Worked Problems in Nanobody Design: Binding a Heavy-Metal-Associated Domain Protein from Arenibacter

The surface to be covered is a patch of strands and loops on the target, a heavy-metal-associated domain-containing protein from Arenibacter. Its strands offer nonpolar W2, V4, V32 and F42 beside charged D33, D35, K40 and R44. The loops around them add L37, E38, S71, G72, P74 and N75. The binder is a nanobody, numbered sequentially along its chain. All structures and binding effects here are computed estimates, and only experiments could confirm them.

Target sequence: MWAVAKIQHLKTDADRLKIIRNLNRILDIRVVDVDVLEGKLFFRYKNSFAFEQAKRELYRIGYPMITYTRSGEPNESTDQSYWT

Starting nanobody: QVQLQESGGGLVQAGGSLRLSCAVSGIIFSLVVFYWYRQAPGKQRELVAIIFTSGDALYADSAKGRFTISRDNTKNTVYLQMDNLKPEDTAVYYCNAQDTTGDYWGQGTQVTVSS

The predicted pose of the binder on its target:
């Protein structure tokens, strides 16, 4: 499974590298690409638990997911859930 | 001016194939990610495929194994090869790109798959 997500504060190569480093620590997550130009993250995930882990980690490091589209649910969704 | 122009749609029988083209001008083609979307009557527009600047691709589950997105940097054209077409693939197909100046859409091309 994969997702494309619009990411808040993703504007520079430093932001890109920080996102890659932190998401690559999640076992069931693989970053496919991070596009600074569009402010988008493309990643593969094994299950819905891994997807929620990626969302939570992005929030923790200051790059919240704003909207996302998943490969099995091709309509765009707005994220209004955050872990605290 | 950025322009995206789709072509190659039409009527085809189930199990058949079509190749869609998206001709692009007014953008630095090699630097942007391209998307194919489709919209059936009465449905929301849905993502079909993504092609990265590297040439790597991602596909929606409904398209995986049947559709192939590609790009030709010498012709500034994005393609969608659609094989083993099904009636549920009937939709208007749009190409899309975004850069720092905006979000750009083509006018769409109709694909109709008869049973």
């Amino acid at each position: 499974m994969w997702a494309v997500a619009k990411i808040q504060h993703l504007k520079t190569d430093a932001d890109r590298l920080k996102i890659i480093r932190n998401l690559n620590r999640i076992l069931d997550i693989r970053v496919v690409d991070v596009d600074v130009l569009e402010g988008k993250l493309f990643f593969r995930y094994k299950n819905s638990f891994a997807f929620e882990q990626a969302k939570r980690e992005l929030y923790r490091i200051g790059y919240p997911m704003i909207t996302y589209t998943r490969s099995g649910e091709p309509n765009e969704s707005t994220d209004q859930s955050y872990w605290t | 001016q950025v322009q995206l122009q789709e072509s190659g749609g039409g009527l085809v029988q189930a199990g058949g194939s079509l190749r869609l083209s998206c001709a692009v001008s007014g953008i630095i083609f090699s630097l942007v990610v391209f998307y194919w979307y489709r919209q059936a009557p009465g449905k929301q527009r849905e993502l079909v495929a993504i092609i990265f600047t590297s040439g790597d691709a991602l596909y929606a589950d409904s398209a995986k194994g049947r559709f192939t997105i590609s790009r030709d940097n010498t012709k500034n054209t994005v393609y969608l090869q659609m094989d083993n077409l099904k009636p549920e693939d009937t939709a208007v197909y749009y190409c899309n790109a975004q850069d720092t100046t905006g979000d750009y859409w083509g006018q769409g091309t109709q694909v109709t798959v008869s049973s």

In the starting model, the binder's L47, I50 and L58 rest against W2, while Y35 hydrogen-bonds to E38 and K40. D61 and L47 also make backbone-to-backbone hydrogen bonds, to S71 and P74. Each problem compares a mutant with the parent, the best design so far.

1. Problem: Binder residue L58 is in CDR2. Does the change L to P at position 58 tend to improve or spoil predicted binding?
Solution: It is predicted to spoil it badly, so the parent stays. In the parent, L58 lies against W2. The mutant gives no dependable model of the complex, so no replacement contact can be read. Proline's rigid ring probably cannot stand in for leucine's flexible side chain here.

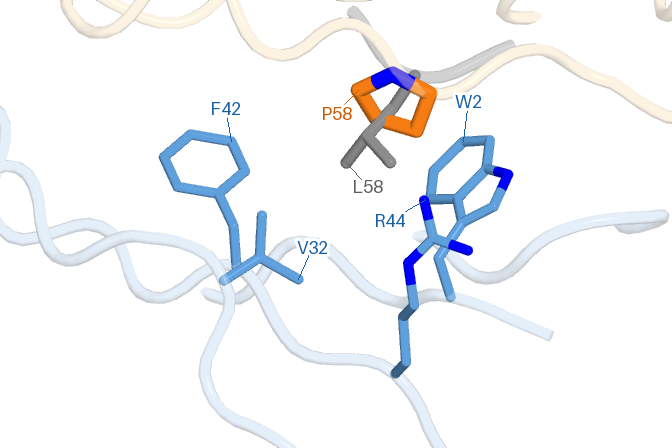
Close-up of L to P at position 58, with the old side chain gray, the new one orange and target residues W2, V32, F42 and R44 blue. Dashes in these pictures mark polar contacts in a single prediction; the text counts only contacts that most of the models share.

2. Problem: F52 is also in CDR2. Does F to H at position 52 improve predicted binding to the target?
Solution: No, the model predicts much worse binding, and the parent is kept. F52 sits against V32, D33 and F42. With histidine, the prediction no longer settles on a trustworthy arrangement. A likely reason is polarity: histidine is a poorer partner than phenylalanine for nonpolar V32 and F42.

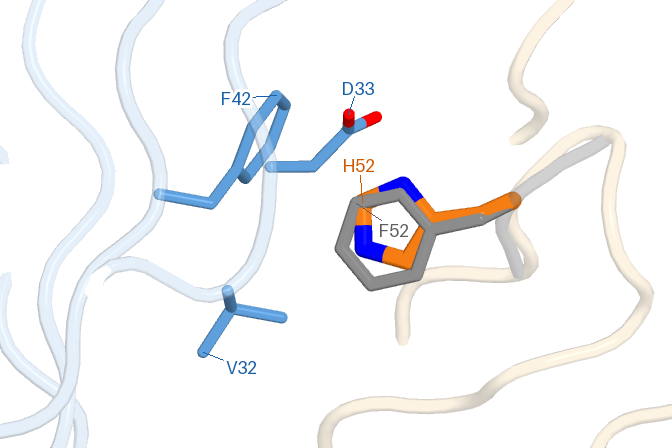
Close-up of F to H at position 52, laid onto the earlier design's pose, with target residues V32, D33 and F42.

3. Problem: Return to position 58, where the parent still has leucine. Is predicted binding gained or reduced with L to F?
Solution: Reduced, by a large margin in the prediction; the parent is unchanged. Leucine's contact with W2 has no reliable counterpart in the mutant's model. Phenylalanine is nonpolar too, so greasiness alone does not seem to be enough. Its larger, flat ring may simply fit poorly.

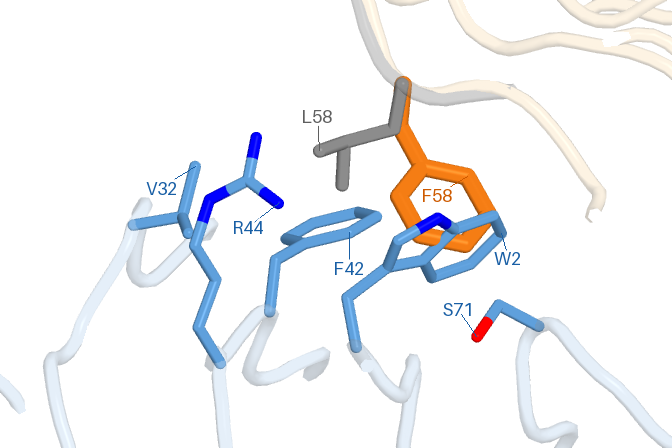
Close-up of L to F at position 58, laid onto the earlier design's pose, with target residues W2, V32, F42, R44 and S71.

4. Problem: Y35, in CDR1, faces a mixed polar and nonpolar area. Does Y to L at position 35 push predicted affinity up or down?
Solution: Down, and steeply, according to the prediction. The parent remains. Y35 hydrogen-bonds to E38 and K40 and also touches F42. The leucine mutant yields no pose worth trusting. Leucine can offer a nonpolar surface but no side-chain hydrogen bond, which plausibly explains the loss.

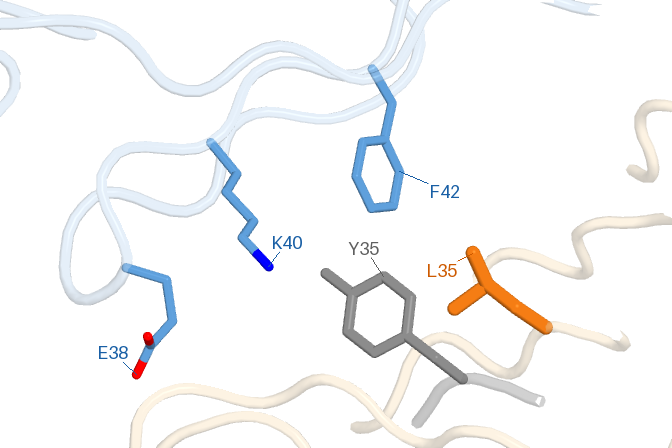
Close-up of Y to L at position 35, with target residues E38, K40 and F42.

5. Problem: Q98, in CDR3, sits beside the target's E38. Does Q to E at position 98 make this a better binder in the prediction?
Solution: No, a far worse one is predicted, and the parent carries on. Q98 is neutral and rests against E38. Its replacement is similar in size but negatively charged, and the model loses its confident placement. Repulsion between two acidic side chains is a reasonable inference.

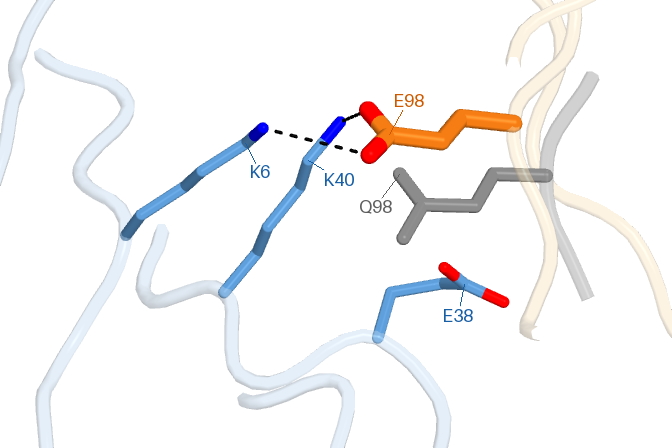
Close-up of Q to E at position 98, with target residues K6, E38 and K40.

6. Problem: I50, in CDR2, is set among nonpolar target residues. Say I to V is engineered at position 50: gain, loss, or no real change in predicted binding?
Solution: Loss, and a large one by prediction, so isoleucine stays. I50 reaches W2, V4 and F42. Valine has the same character but is slightly smaller, and no convincing interface is modelled with it. The missing bulk may leave this contact underfilled, though so large a drop from so small a change is surprising.

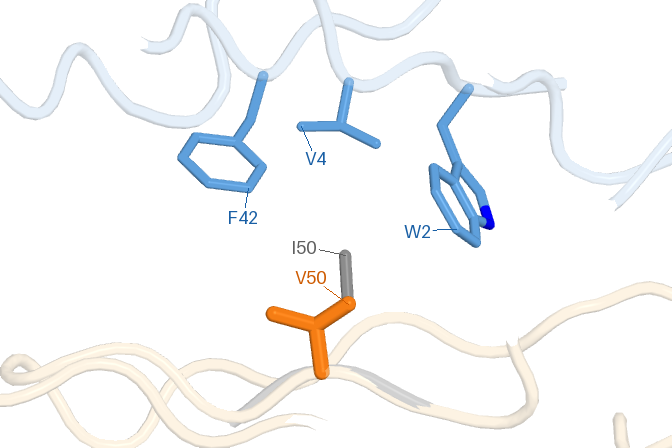
Close-up of I to V at position 50, laid onto the earlier design's pose, with target residues W2, V4 and F42.

7. Problem: Position 35 is again tyrosine in the parent. Would Y to R there tend to improve or spoil predicted binding?
Solution: It is predicted to spoil it severely; the parent stands. Tyrosine's hydrogen bonds to E38 and K40 cannot be traced in the mutant, whose model is unreliable. Arginine could attract E38, but it would also meet the like charge of K40, a plausible source of trouble.

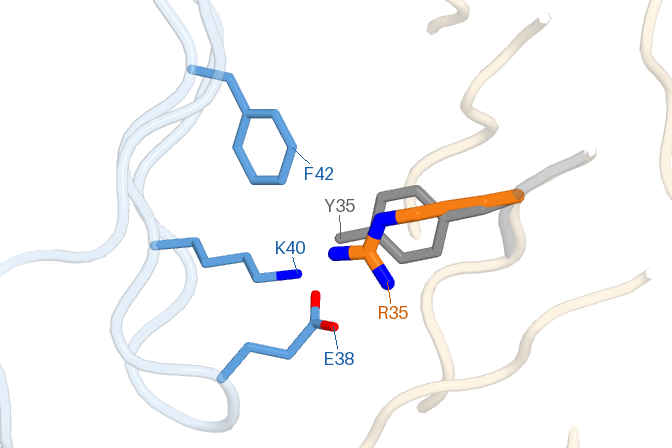
Close-up of Y to R at position 35, laid onto the earlier design's pose, with target residues E38, K40 and F42.

8. Problem: Two changes come together: V to I at position 33 in CDR1, and F to L at position 52 in CDR2. Does the pair improve predicted binding?
Solution: Yes, by a large predicted margin, and this mutant becomes the parent. V33 makes only slight contact with D35 and E38, whereas I33 lies firmly against D35 and F42. L52 keeps F42 but gives up V32 and D33, and L58 now reaches F42 as well as W2. Better nonpolar contact around F42 may help, but the pair does not show which change matters more.

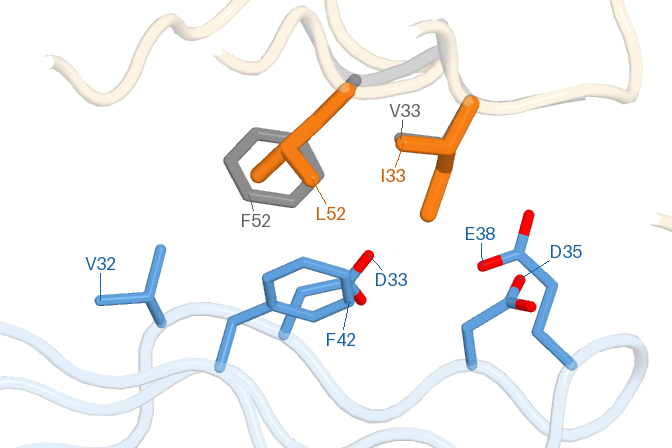
Close-up of V to I at position 33 and F to L at position 52, with target residues V32, D33, D35, E38 and F42.

9. Problem: The parent now has I33 and L52. Is predicted binding gained or reduced with I to L at position 33?
Solution: Reduced, plainly though not drastically, in the prediction; I33 is retained. Leucine still touches D35 and F42, so the listed contacts at this position do not explain the result. Elsewhere, the binder's Q44 loses its hydrogen bond to N75. The two side chains are equal in size but branch differently, so shape may matter.

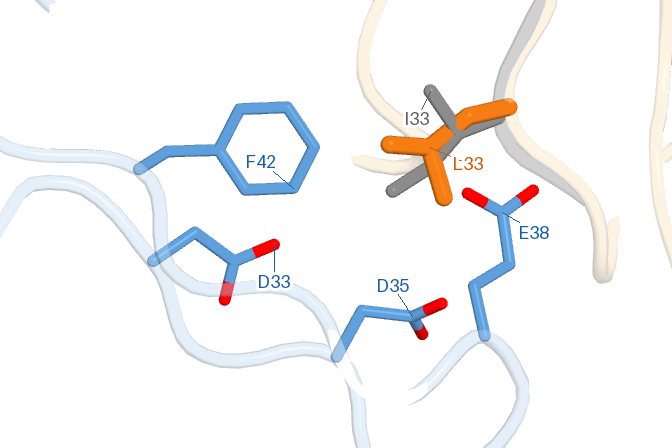
Close-up of I to L at position 33, with target residues D33, D35, E38 and F42.

10. Problem: L58 now touches both W2 and F42. Does L to V at position 58 push predicted affinity up or down?
Solution: Down, very sharply in the prediction, so the parent keeps L58. The valine mutant has no well-defined modelled interface. Valine is nonpolar but shorter than leucine, and it may not fill the space between the binder and these two aromatic residues.

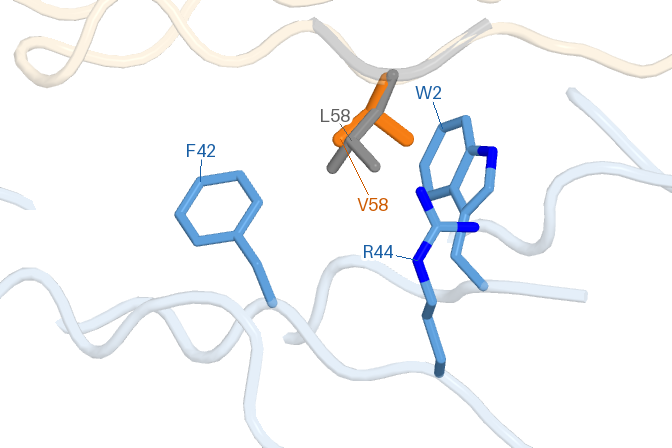
Close-up of L to V at position 58, laid onto the earlier design's pose, with target residues W2, F42 and R44.

11. Problem: In this parent, Y35 still hydrogen-bonds to E38 and K40. Does Y to E at position 35 make a better predicted binder?
Solution: No, a much worse one is expected, and the parent is retained. Glutamate might suit K40, but it brings a negative charge towards E38. No dependable pose emerges, and that repulsion is a likely contributor.

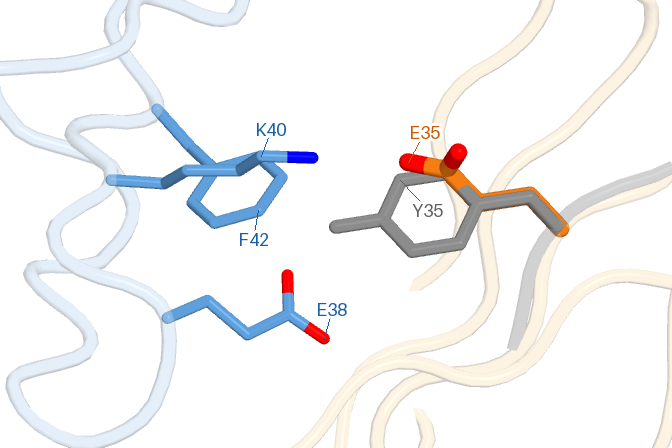
Close-up of Y to E at position 35, laid onto the earlier design's pose, with target residues E38, K40 and F42.

12. Problem: Two changes are made at once: I to R at position 33 in CDR1, and D to Y at position 99 in CDR3. Gain, loss, or no real change in predicted binding?
Solution: Loss, and a heavy one in the prediction; neither change is carried forward. I33 rests against D35 and F42, while D99 only grazes L37. The mutant's complex cannot be modelled with confidence. Arginine could pair with D35 but suits F42's nonpolar surroundings less well. The blame cannot be divided between the two changes.

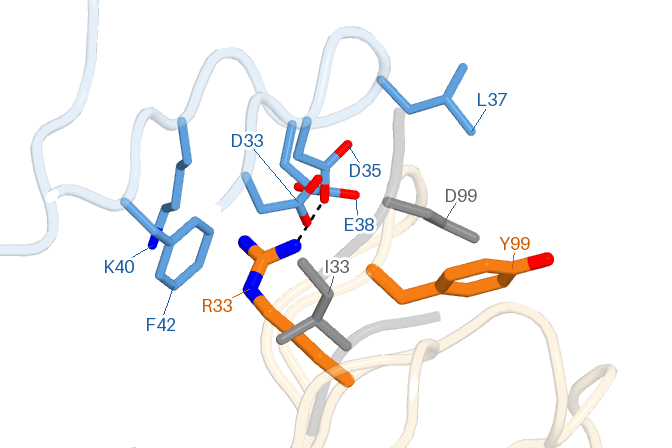
Close-up of I to R at position 33 and D to Y at position 99, with target residues D33, D35, L37, E38, K40 and F42.

13. Problem: Now L to F at position 58 is joined by Q to Y at position 98. Does this pair tend to improve or spoil predicted binding?
Solution: It is predicted to spoil it greatly, leaving the parent as it was. L58 touches W2 and F42, and Q98 touches E38; neither contact can be confirmed in the mutant. L to F at 58 also failed alone in the starting design, so it may well contribute here. The effect of Y98 cannot be separated in this test.

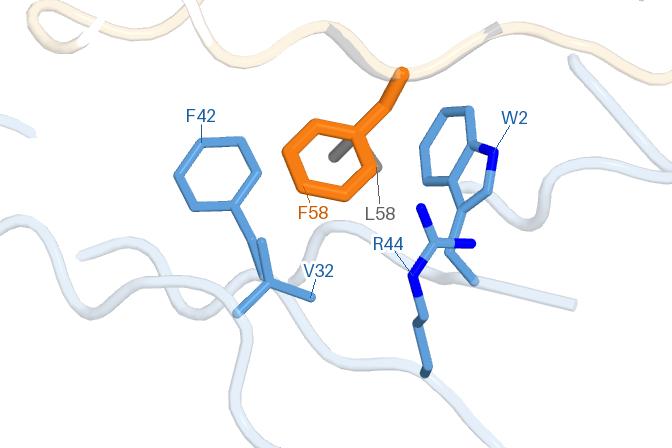
Close-up of the L to F change at position 58, laid onto the earlier design's pose, with target residues W2, V32, F42 and R44.

14. Problem: T100, in CDR3, makes only light contact with the target's L37. Does T to V at position 100 improve predicted binding?
Solution: Yes, a clear improvement is predicted, and V100 joins I33 and L52 in the new parent. Valine sits properly against L37. It is close to threonine in size but nonpolar, which probably suits leucine better. The Q44 hydrogen bond to N75 disappears here too, so losing it does not rule out a better prediction.

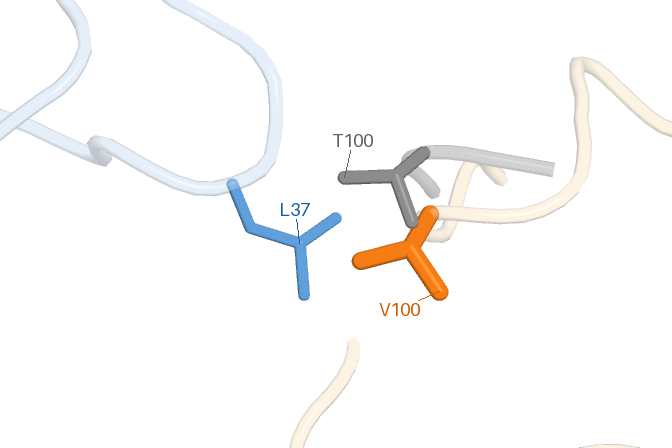
Close-up of T to V at position 100, with target residue L37.

15. Problem: Two changes are combined: I to Y at position 50 and V to L at position 100. Is predicted binding gained or reduced?
Solution: Reduced, by a wide predicted margin; I50 and V100 both stay. In the parent, I50 meets W2, V4 and F42, and V100 meets L37. The mutant offers no reliable pose. Tyrosine is bulkier and more polar than isoleucine, a possible cause, but the test cannot isolate it from the change at 100.

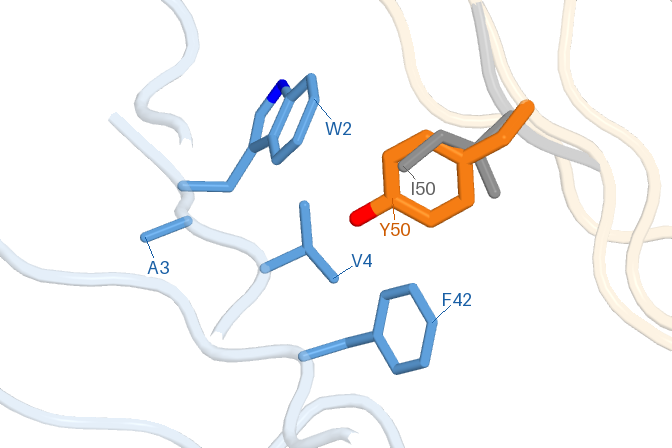
Close-up of the I to Y change at position 50, laid onto the earlier design's pose, with target residues W2, A3, V4 and F42.

16. Problem: Consider position 98 alone, where Q98 rests against E38. Does Q to Y push predicted affinity up or down?
Solution: Down, and far down, in the prediction, so glutamine remains. The tyrosine mutant has no trustworthy modelled interface. Tyrosine is neutral, so charge repulsion cannot be the reason this time; its larger ring may be too bulky for the site.

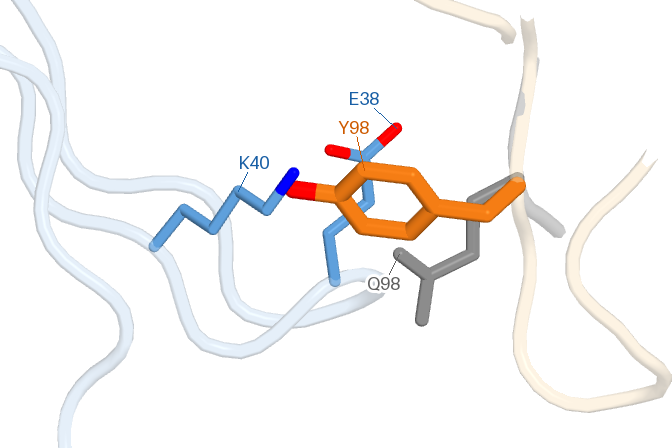
Close-up of Q to Y at position 98, laid onto the earlier design's pose, with target residues E38 and K40.

The best design overall carries V to I at 33, F to L at 52 and T to V at 100. It is predicted to bind far better than the starting nanobody.

Final nanobody: QVQLQESGGGLVQAGGSLRLSCAVSGIIFSLVIFYWYRQAPGKQRELVAIILTSGDALYADSAKGRFTISRDNTKNTVYLQMDNLKPEDTAVYYCNAQDVTGDYWGQGTQVTVSS

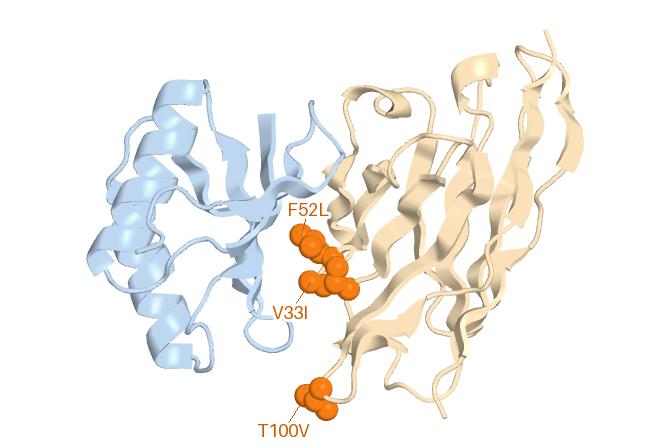
The whole final complex, with the target pale blue, the binder pale orange and the side chains that differ from the start shown as orange spheres.

What this target wants from a binder

The predictions favor closely fitted nonpolar side chains over W2, V4 and F42. Keep isoleucine at 50, since valine fails alone and tyrosine fails in a pair. Keep leucine at 58, where proline, phenylalanine and valine all do badly. At 33, isoleucine is favored over leucine; arginine fails only alongside another change. Leucine at 52 belongs to a successful pair, so its own share is unknown, while histidine there is a poor choice.

Near E38 and K40, keep tyrosine at 35, which combines hydrogen bonding with an aromatic ring; leucine, arginine and glutamate all fail. Keep neutral, modest-sized glutamine at 98, avoiding both glutamate and tyrosine. Against L37, valine at 100 is favored over threonine, while leucine remains unresolved because it was tested only with a change at 50.

The backbone hydrogen bonds from L47 to P74, Y59 to W2 and D61 to S71 persist in the final model and seem worth preserving, though no change tests them directly. The broader lesson is that matching polarity is not enough: at several positions, even a chemically similar replacement is predicted to cost a great deal.